# Single-residue changes in a nanobody designed against a Bacillales nucleotidyltransferase domain-containing protein

Target, a nucleotidyltransferase domain-containing protein from Bacillales (possibly one domain of it): MQAVLLFGSRAHGDFNNLSDIDLAIKAPRISDKDWLLVTEQIENELDTLLKIDLVLYEQVSEELQRQINQCYQVLYSETSL

Starting nanobody (VHH), numbered sequentially rather than by an antibody scheme: QVQLVESGGGLVRPGGSLRLSCAASGSISSINLMGWYRQAPGKQRELVARINSDGEAIYADSVKGRFTISRDNAKNAVYLQMNSLKPEDTAVYYCNAVVGKYHVRRYWGQGTQVTVSS

Backbone model:
């Protein structure tokens, strides 16, 4: 896992406590099996009833990638860039 | 957009059984996880059981041996067989689904009341 990015309304600052949580994970070498385990682990560990959008960055459309890149906050990264 | 509809809740005596059902409808891609959570008055919502697409299930310790989760992938449905019910099982039970392969979204049902009382 290279990075975890917050995107969407929470990254833009146009949100309230009921807004969705939009997370993008950068993990270019993750297998489909391991990605499924990650999604299960996140579901098990997040203590919230909010809707969660979880995105595997490298596998979604270029359009969604561009939207994420326009405005995001880094929650975790292996590197500072 | 995915909608989850629960059914099967009701009033039952201690030691009794109930079977909850939940069906997903709408624009359904692959459903990774389906499960059941419950919330008693004044308590936080807690996981009861969860099952992945391979049929591998996990259970809360408080229900192991009494509850069985199963799913029907063809119907996009999940079931909870609740045996040996106790008053502490009284709660609103919520269906949950985690949908999508690389853009994964979490959905909740409206809840169904289960009451275990003499």
């Amino acid at each position: 896992m290279q990075a975890v990015l917050l995107f969407g309304s929470r990254a833009h600052g146009d949100f309230n406590n009921l807004s969705d949580i939009d997370l993008a994970i950068k993990a270019p070498r993750i297998s489909d099996k391991d990605w499924l385990l990650v999604t299960e682990q996140i579901e098990n560990e997040l203590d919230t009833l909010l809707k969660i959008d979880l995105v595997l960055y490298e596998q979604v459309s270029e359009e969604l990638q561009r939207q994420i890149n326009q405005c995001y906050q880094v929650l975790y990264s292996e590197t500072s860039l | 957009q995915v909608q989850l509809v629960e059914s099967g809740g009701g009033l039952v005596r201690p030691g009794g059984s109930l079977r909850l059902s939940c069906a997903a409808s709408g624009s359904i891609s692959s459903i990774n996880l389906m499960g059941w959570y419950r919330q008693a008055p004044g308590k936080q919502r807690e996981l009861v059981a969860r099952i992945n697409s391979d049929g591998e299930a996990i259970y809360a310790d408080s229900v192991k041996g009494r509850f069985t989760i199963s799913r029907d992938n063809a119907k996009n449905a999940v079931y909870l067989q609740m045996n040996s019910l106790k008053p502490e099982d009284t709660a609103v039970y919520y269906c949950n689904a985690v949908v999508g392969k690389y853009h994964v979204r979490r959905y909740w049902g409206q809840g169904t009341q289960v009451t275990v009382s003499s």

All structures and outcomes were computed rather than measured, with each effect reflecting how a predictive model rated the interface.

## 1. Tyrosine 102 to serine

Changing the binder's tyrosine 102 to serine, in CDR3, was predicted to be highly deleterious. Tyr102 had lain against target Asp32, Trp35, Leu56 and Gln59, hydrogen bonding to Asp32 and pairing its backbone with that of Leu56. With serine, the model could not place the binder reliably. So small a side chain probably could not cover the surface that the ring had occupied. The starting nanobody remained the parent sequence.

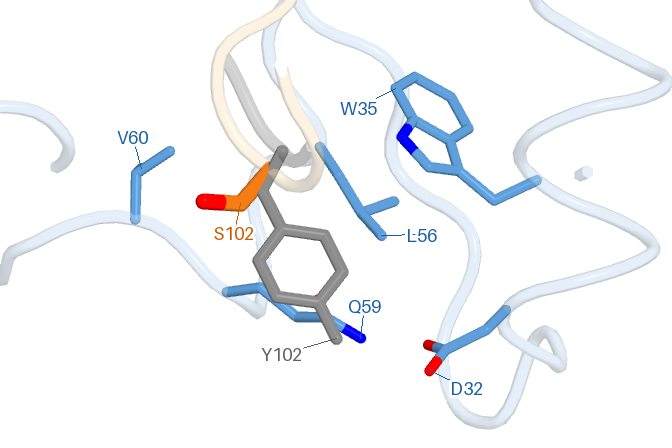
Binder tyrosine 102 to serine, with the old side chain in gray, the new one in orange, and target Asp32, Trp35, Leu56, Gln59 and Val60 in blue. Throughout, dashed lines are the polar contacts of just the one model drawn; some don't hold up in repeat predictions, and the text doesn't count them.

## 2. Tyrosine 102 to tryptophan

The design changing tyrosine 102 to tryptophan scored below the parent sequence and was set aside. Tryptophan touched the same four target residues and kept the backbone pairing, but made no hydrogen bond to target Asp32. Binder Tyr37 also lost its hydrogen bond to target Glu43. The larger ring thus found room, though perhaps only by shifting the binder.

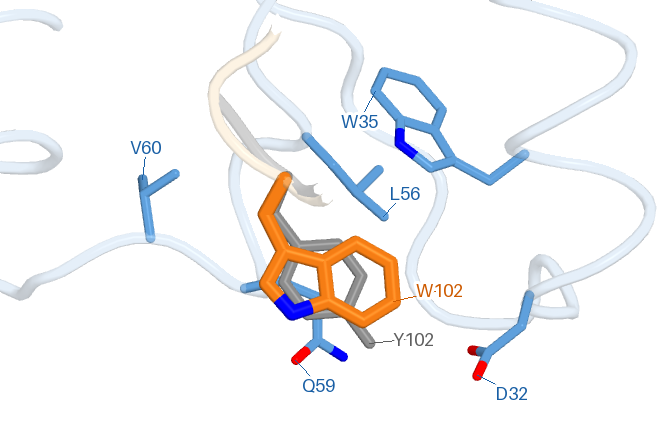
Binder tyrosine 102 to tryptophan, beside target Asp32, Trp35, Leu56, Gln59 and Val60.

## 3. Valine 98 to isoleucine

Changing valine 98 to isoleucine, in CDR3, was predicted to be neutral. Both side chains rested against target Glu43. The extra carbon reached no new partner and presumably had little to offer a charged neighbour, and the parent sequence kept valine.

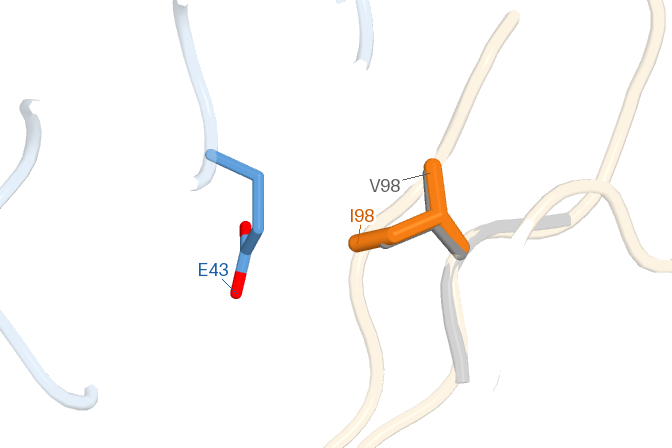
Binder valine 98 to isoleucine, beside target Glu43.

## 4. Arginine 106 to isoleucine

Changing arginine 106 to isoleucine, in CDR3, was predicted to be beneficial. Arginine had formed a salt bridge with target Glu43 and a hydrogen bond to the backbone of target Thr48. Isoleucine gave up both, while still packing against target Glu43 and Ile52 and pairing with the Ile52 backbone. A compact, branched hydrophobic residue may suit this strand edge better than a long, flexible charged one.

Elsewhere, binder Arg105 came to rest on target Lys51, while binder Leu33, Arg50 and Val104 lost interactions with target Glu40, Asn44 and Leu54, respectively, although the Val104 backbone bond survived. This design became the parent sequence.

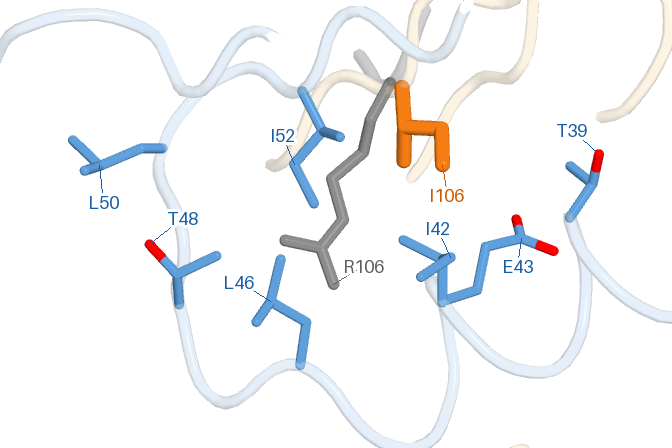
Binder arginine 106 to isoleucine, among target residues including Glu43, Leu46, Thr48 and Ile52.

## 5. Arginine 105 to lysine

The design changing arginine 105 to lysine, in CDR3, scored about level with the parent sequence. Lysine leaned on target Lys51 just as arginine had, consistent with one long, positively charged side chain standing in for another. The change was not carried forward.

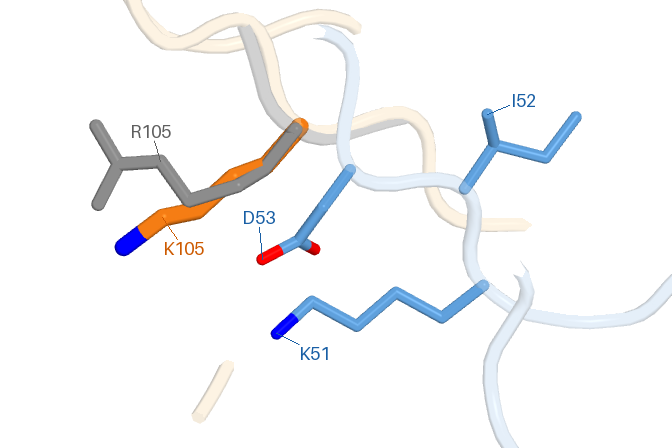
Binder arginine 105 to lysine, beside target Lys51, Ile52 and Asp53.

## 6. Tyrosine 102 to leucine

Changing tyrosine 102 to leucine made the nanobody far less likely to bind, by the model. No dependable complex emerged to compare with tyrosine's contacts at target Asp32, Trp35, Leu56 and Gln59. Hydrophobicity alone was apparently insufficient, suggesting that this patch needed the broad, flat face of a ring. Tyrosine was retained.

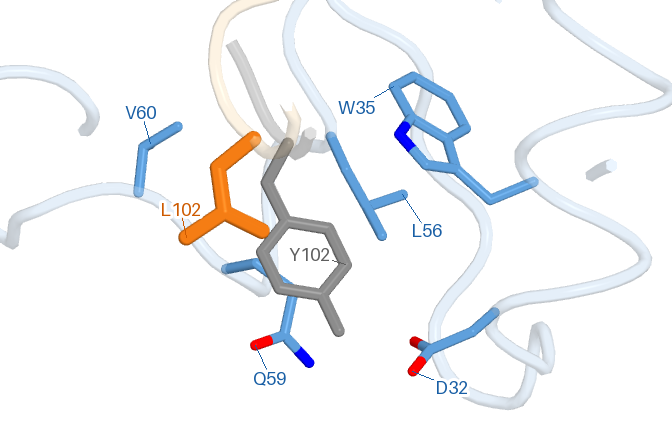
Binder tyrosine 102 to leucine, with target Asp32, Trp35, Leu56, Gln59 and Val60.

## 7. Isoleucine 28 to valine

Changing isoleucine 28 to valine, in CDR1, was predicted to be harmless but brought no gain. Neither residue touched the target consistently, which probably explains why removing a carbon made no evident difference. The parent sequence stayed as it was.

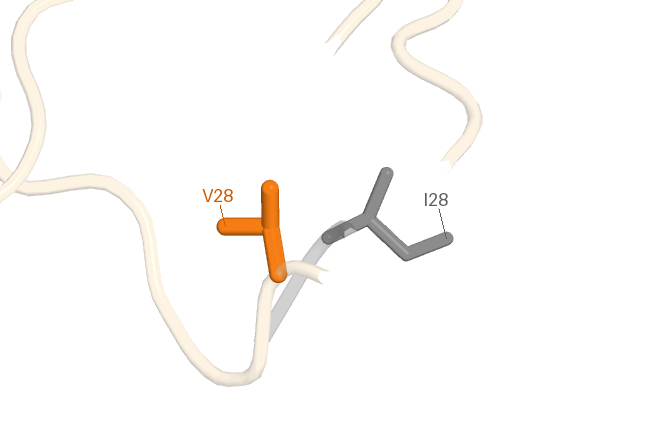
Binder isoleucine 28 to valine, with no target residue near enough to be drawn.

## 8. Valine 98 to serine

The change of valine 98 to serine was predicted to be neutral and was not kept. In this parent sequence valine only grazed target Glu43, and serine did likewise, while binder Leu33 regained contact with target Glu40. Valine's hydrophobic bulk therefore seemed to contribute little.

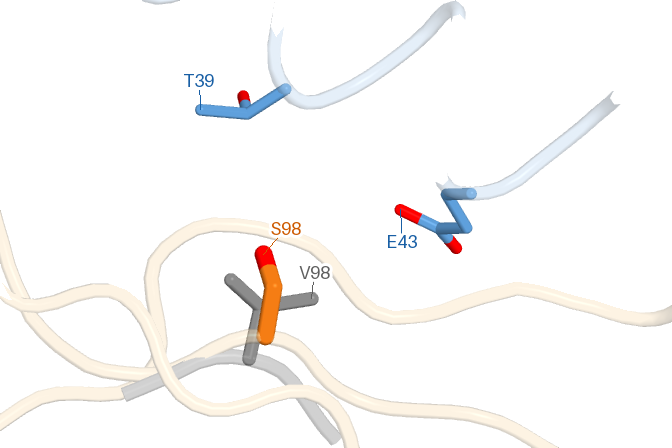
Binder valine 98 to serine, beside target Thr39 and Glu43.

## 9. Tyrosine 102 to glutamate

The design changing tyrosine 102 to glutamate was expected to be a much weaker binder and was discarded. Its position on the target was too uncertain for contacts to be assigned. Glutamate would bring a negative charge close to target Asp32, tyrosine's hydrogen-bond partner. However, uncharged serine and leucine had also fared very poorly, so losing the ring may have been enough.

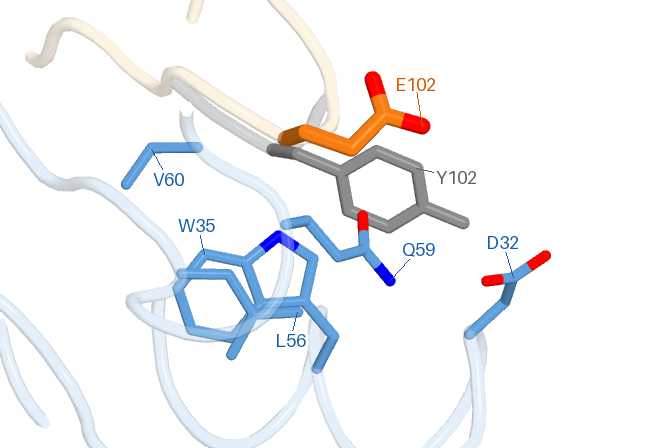
Binder tyrosine 102 to glutamate, near target Asp32, Trp35, Leu56, Gln59 and Val60.

## 10. Valine 98 to glutamate

Changing valine 98 to glutamate was predicted to be very harmful. Valine had made light contact with target Glu43, whereas the glutamate design had no well-defined bound arrangement. Because both isoleucine and serine had been tolerated, repulsion between the two carboxylates was a plausible cause. The change was rejected.

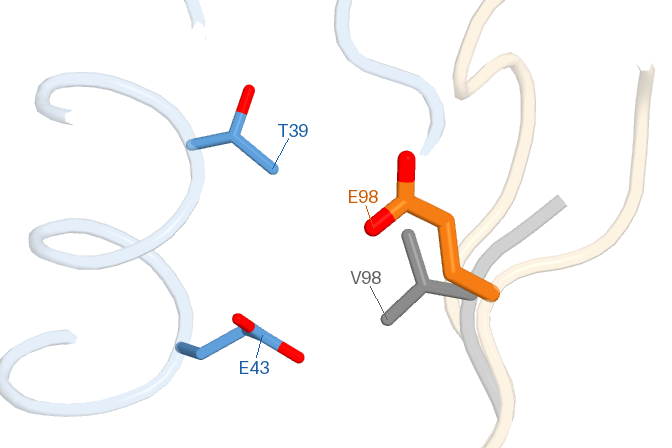
Binder valine 98 to glutamate, with the variant overlaid on the earlier design's pose beside target Thr39 and Glu43.

## 11. Isoleucine 106 to serine

The design changing isoleucine 106 to serine scored far below the parent sequence and was dropped. Serine kept the backbone pairing with target Ile52 and added a hydrogen bond to target Glu43, but no longer packed against either. Binder Asn96 and His103 lost hydrogen bonds to target Glu43 and Asp53, respectively, and binder Tyr102 lost its packing against target Asp32. The new polar contact apparently could not replace the nonpolar surface supplied by isoleucine or, earlier, by the stem of arginine.

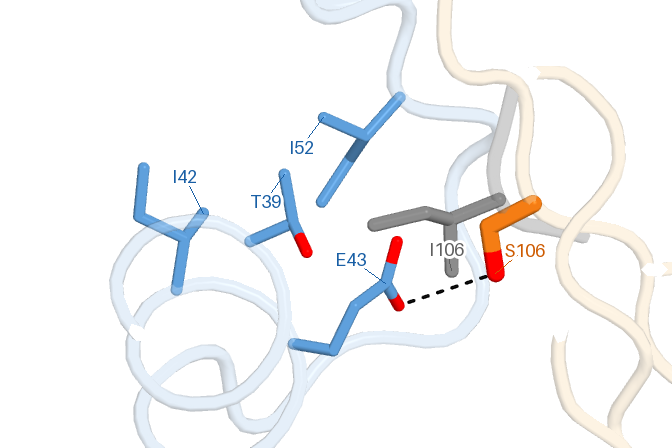
Binder isoleucine 106 to serine, beside target Thr39, Ile42, Glu43 and Ile52.

## 12. Histidine 103 to valine

Changing histidine 103 to valine, in CDR3, was predicted to be strongly deleterious. Histidine had hydrogen bonded to target Asp53 while touching target Val55 and Leu64, and valine reached only Val55. Binder Arg105 traded its contact with target Lys51 for a salt bridge to Asp53, without rescuing the design. Histidine, which was retained, probably suited this mixed surface because its ring offers both polar atoms and a face for packing.

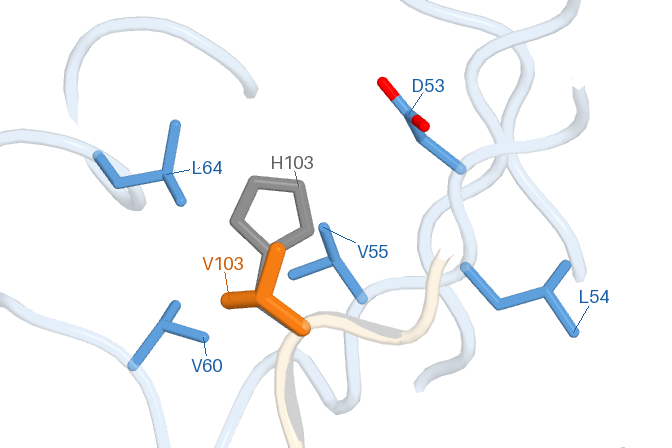
Binder histidine 103 to valine, with target Asp53, Leu54, Val55, Val60 and Leu64.

## 13. Isoleucine 106 to glutamate

By the model, changing isoleucine 106 to glutamate left the nanobody much less likely to bind. Isoleucine had nestled against target Glu43 and Ile52, but the new design could not be positioned with any certainty. Glutamate presumably both weakened the nonpolar contact and set a like charge beside Glu43. The parent sequence kept isoleucine.

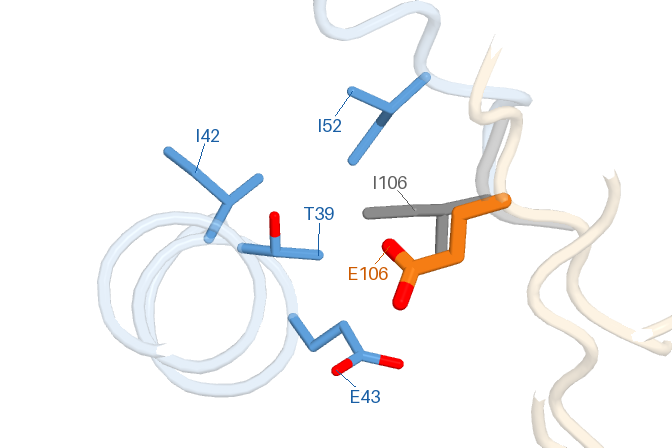
Binder isoleucine 106 to glutamate, with the variant overlaid on the earlier design's pose beside target Thr39, Ile42, Glu43 and Ile52.

## 14. Tyrosine 102 to phenylalanine

Changing tyrosine 102 to phenylalanine was predicted to be neutral. Phenylalanine lost both the hydrogen bond and the packing with target Asp32, yet preserved the contacts with target Trp35, Leu56 and Gln59 and the backbone pairing. In this parent sequence, the ring appeared to matter more than its hydroxyl. The change was not adopted.

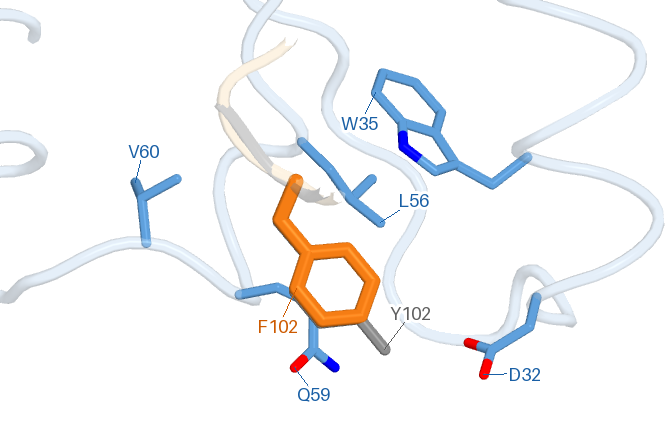
Binder tyrosine 102 to phenylalanine, beside target Asp32, Trp35, Leu56, Gln59 and Val60.

## 15. Valine 98 to asparagine

The design changing valine 98 to asparagine was expected to be a stronger binder. Where valine had merely brushed target Glu43, asparagine formed a hydrogen bond to target Thr39. Its amide may have suited this polar helix face by reaching farther than serine without carrying the charge of glutamate.

Binder Leu33 also regained contact with target Glu40, and binder Arg50 its hydrogen bond to target Asn44, although the positive charges of binder Arg105 and target Lys51 drew close. This design, carrying Asn98 and Ile106, became the parent sequence.

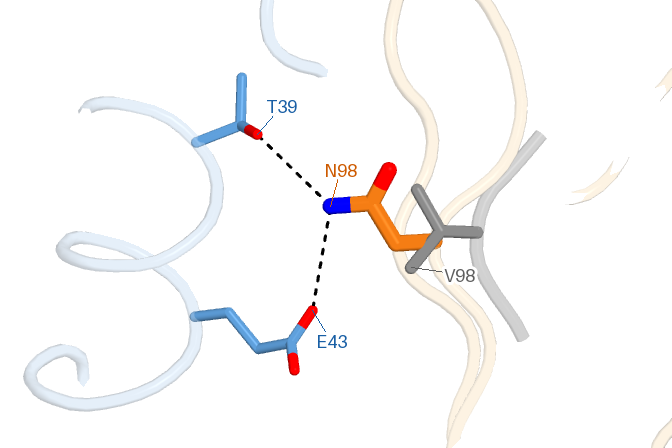
Binder valine 98 to asparagine, beside target Thr39 and Glu43.

## 16. Tyrosine 102 to phenylalanine

Applied to the new parent sequence, the change of tyrosine 102 to phenylalanine was predicted to be harmful. Phenylalanine kept the contacts with target Leu56 and Gln59 and touched target Trp35, but again lost both interactions with target Asp32. This time, the hydrogen bond from binder Asn98 to target Thr39 disappeared as well. That added loss may explain the difference from design 14, where there was no such bond to lose. Tyrosine was kept.

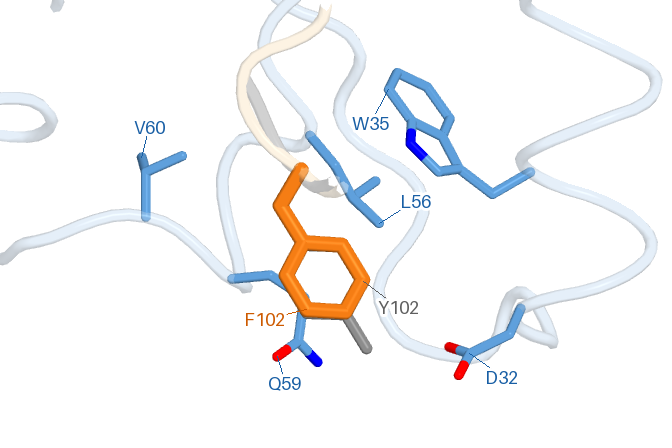
Binder tyrosine 102 to phenylalanine, with target Asp32, Trp35, Leu56, Gln59 and Val60.

## 17. Leucine 33 to threonine

Changing leucine 33 to threonine, in CDR1, was predicted to be helpful. Leucine had pressed against target Glu40, whereas threonine only skimmed target Glu40 and Glu43, and binder framework residue Trp108 gained contact with Glu43. Threonine's own contacts did not explain the gain, but a smaller, polar residue may have let the binder settle more comfortably against this acidic helix. The change was carried into the parent sequence.

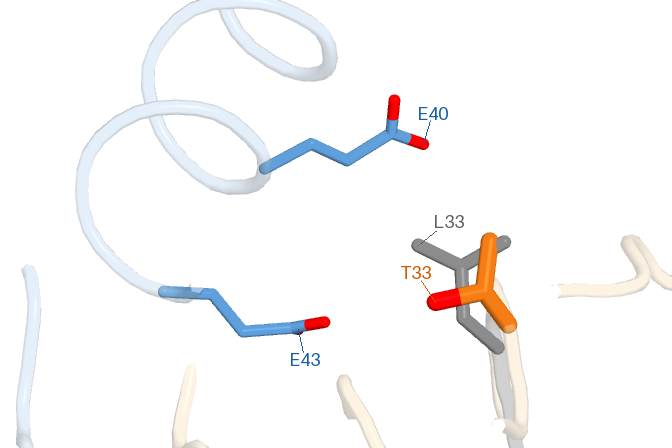
Binder leucine 33 to threonine, beside target Glu40 and Glu43.

## 18. Asparagine 32 to tyrosine

The design changing asparagine 32 to tyrosine, in CDR1, scored far below the parent sequence and was rejected. Asparagine had sat against target Leu36, which tyrosine scarcely reached despite its size. Binder Tyr102 gained contact with target Trp35, but binder Asn98 and Val104 lost their interactions with target Thr39, and binder His103 its hydrogen bond to target Asp53. These scattered losses suggested that the bulky ring disturbed the seating of CDR3.

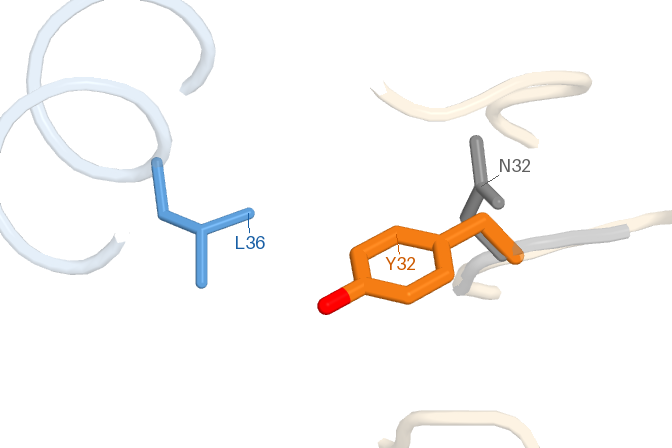
Binder asparagine 32 to tyrosine, with the old binder overlaid on the new pose beside target Leu36.

## The best design and what the predictions favored

Design 17 was the best overall, combining leucine 33 to threonine, valine 98 to asparagine and arginine 106 to isoleucine. It scored far above the starting nanobody, and its interface was predicted with confidence.

Final sequence: QVQLVESGGGLVRPGGSLRLSCAASGSISSINTMGWYRQAPGKQRELVARINSDGEAIYADSVKGRFTISRDNAKNAVYLQMNSLKPEDTAVYYCNANVGKYHVRIYWGQGTQVTVSS

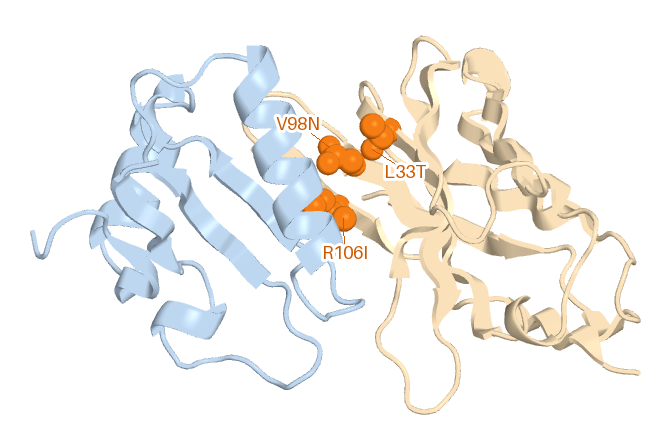
The whole final complex, with the target in pale blue, the binder in pale orange and the side chains that differ from the start as orange spheres.

The predictions favored a CDR3 running along a target strand, with the backbones of binder Tyr102, Val104 and Ile106 bonded to those of target Leu56, Leu54 and Ile52. Binder position 102 called for an aromatic ring, most dependably tyrosine, whose hydroxyl could reach target Asp32. Histidine was preferred to valine at 103, where it met target Asp53 and Val55, and hydrophobic isoleucine was the best residue tried at 106.

Against the target helix bearing Thr39, Glu40 and Glu43, the model preferred modestly sized, uncharged polar residues: asparagine at binder position 98 and threonine at 33. Binder Tyr37, Arg45, Arg50, Asn96 and Trp108 also engaged this helix, and binder Lys101 formed a salt bridge with target Asp32, although none of these was varied. Conservative changes at binder positions 28 and 105 were tolerated.

The predictions argued against glutamate at binder positions 98, 102 and 106, each near a target carboxylate. They also disfavored removing or enlarging the ring at 102, shrinking 106 to serine and placing bulky tyrosine at 32.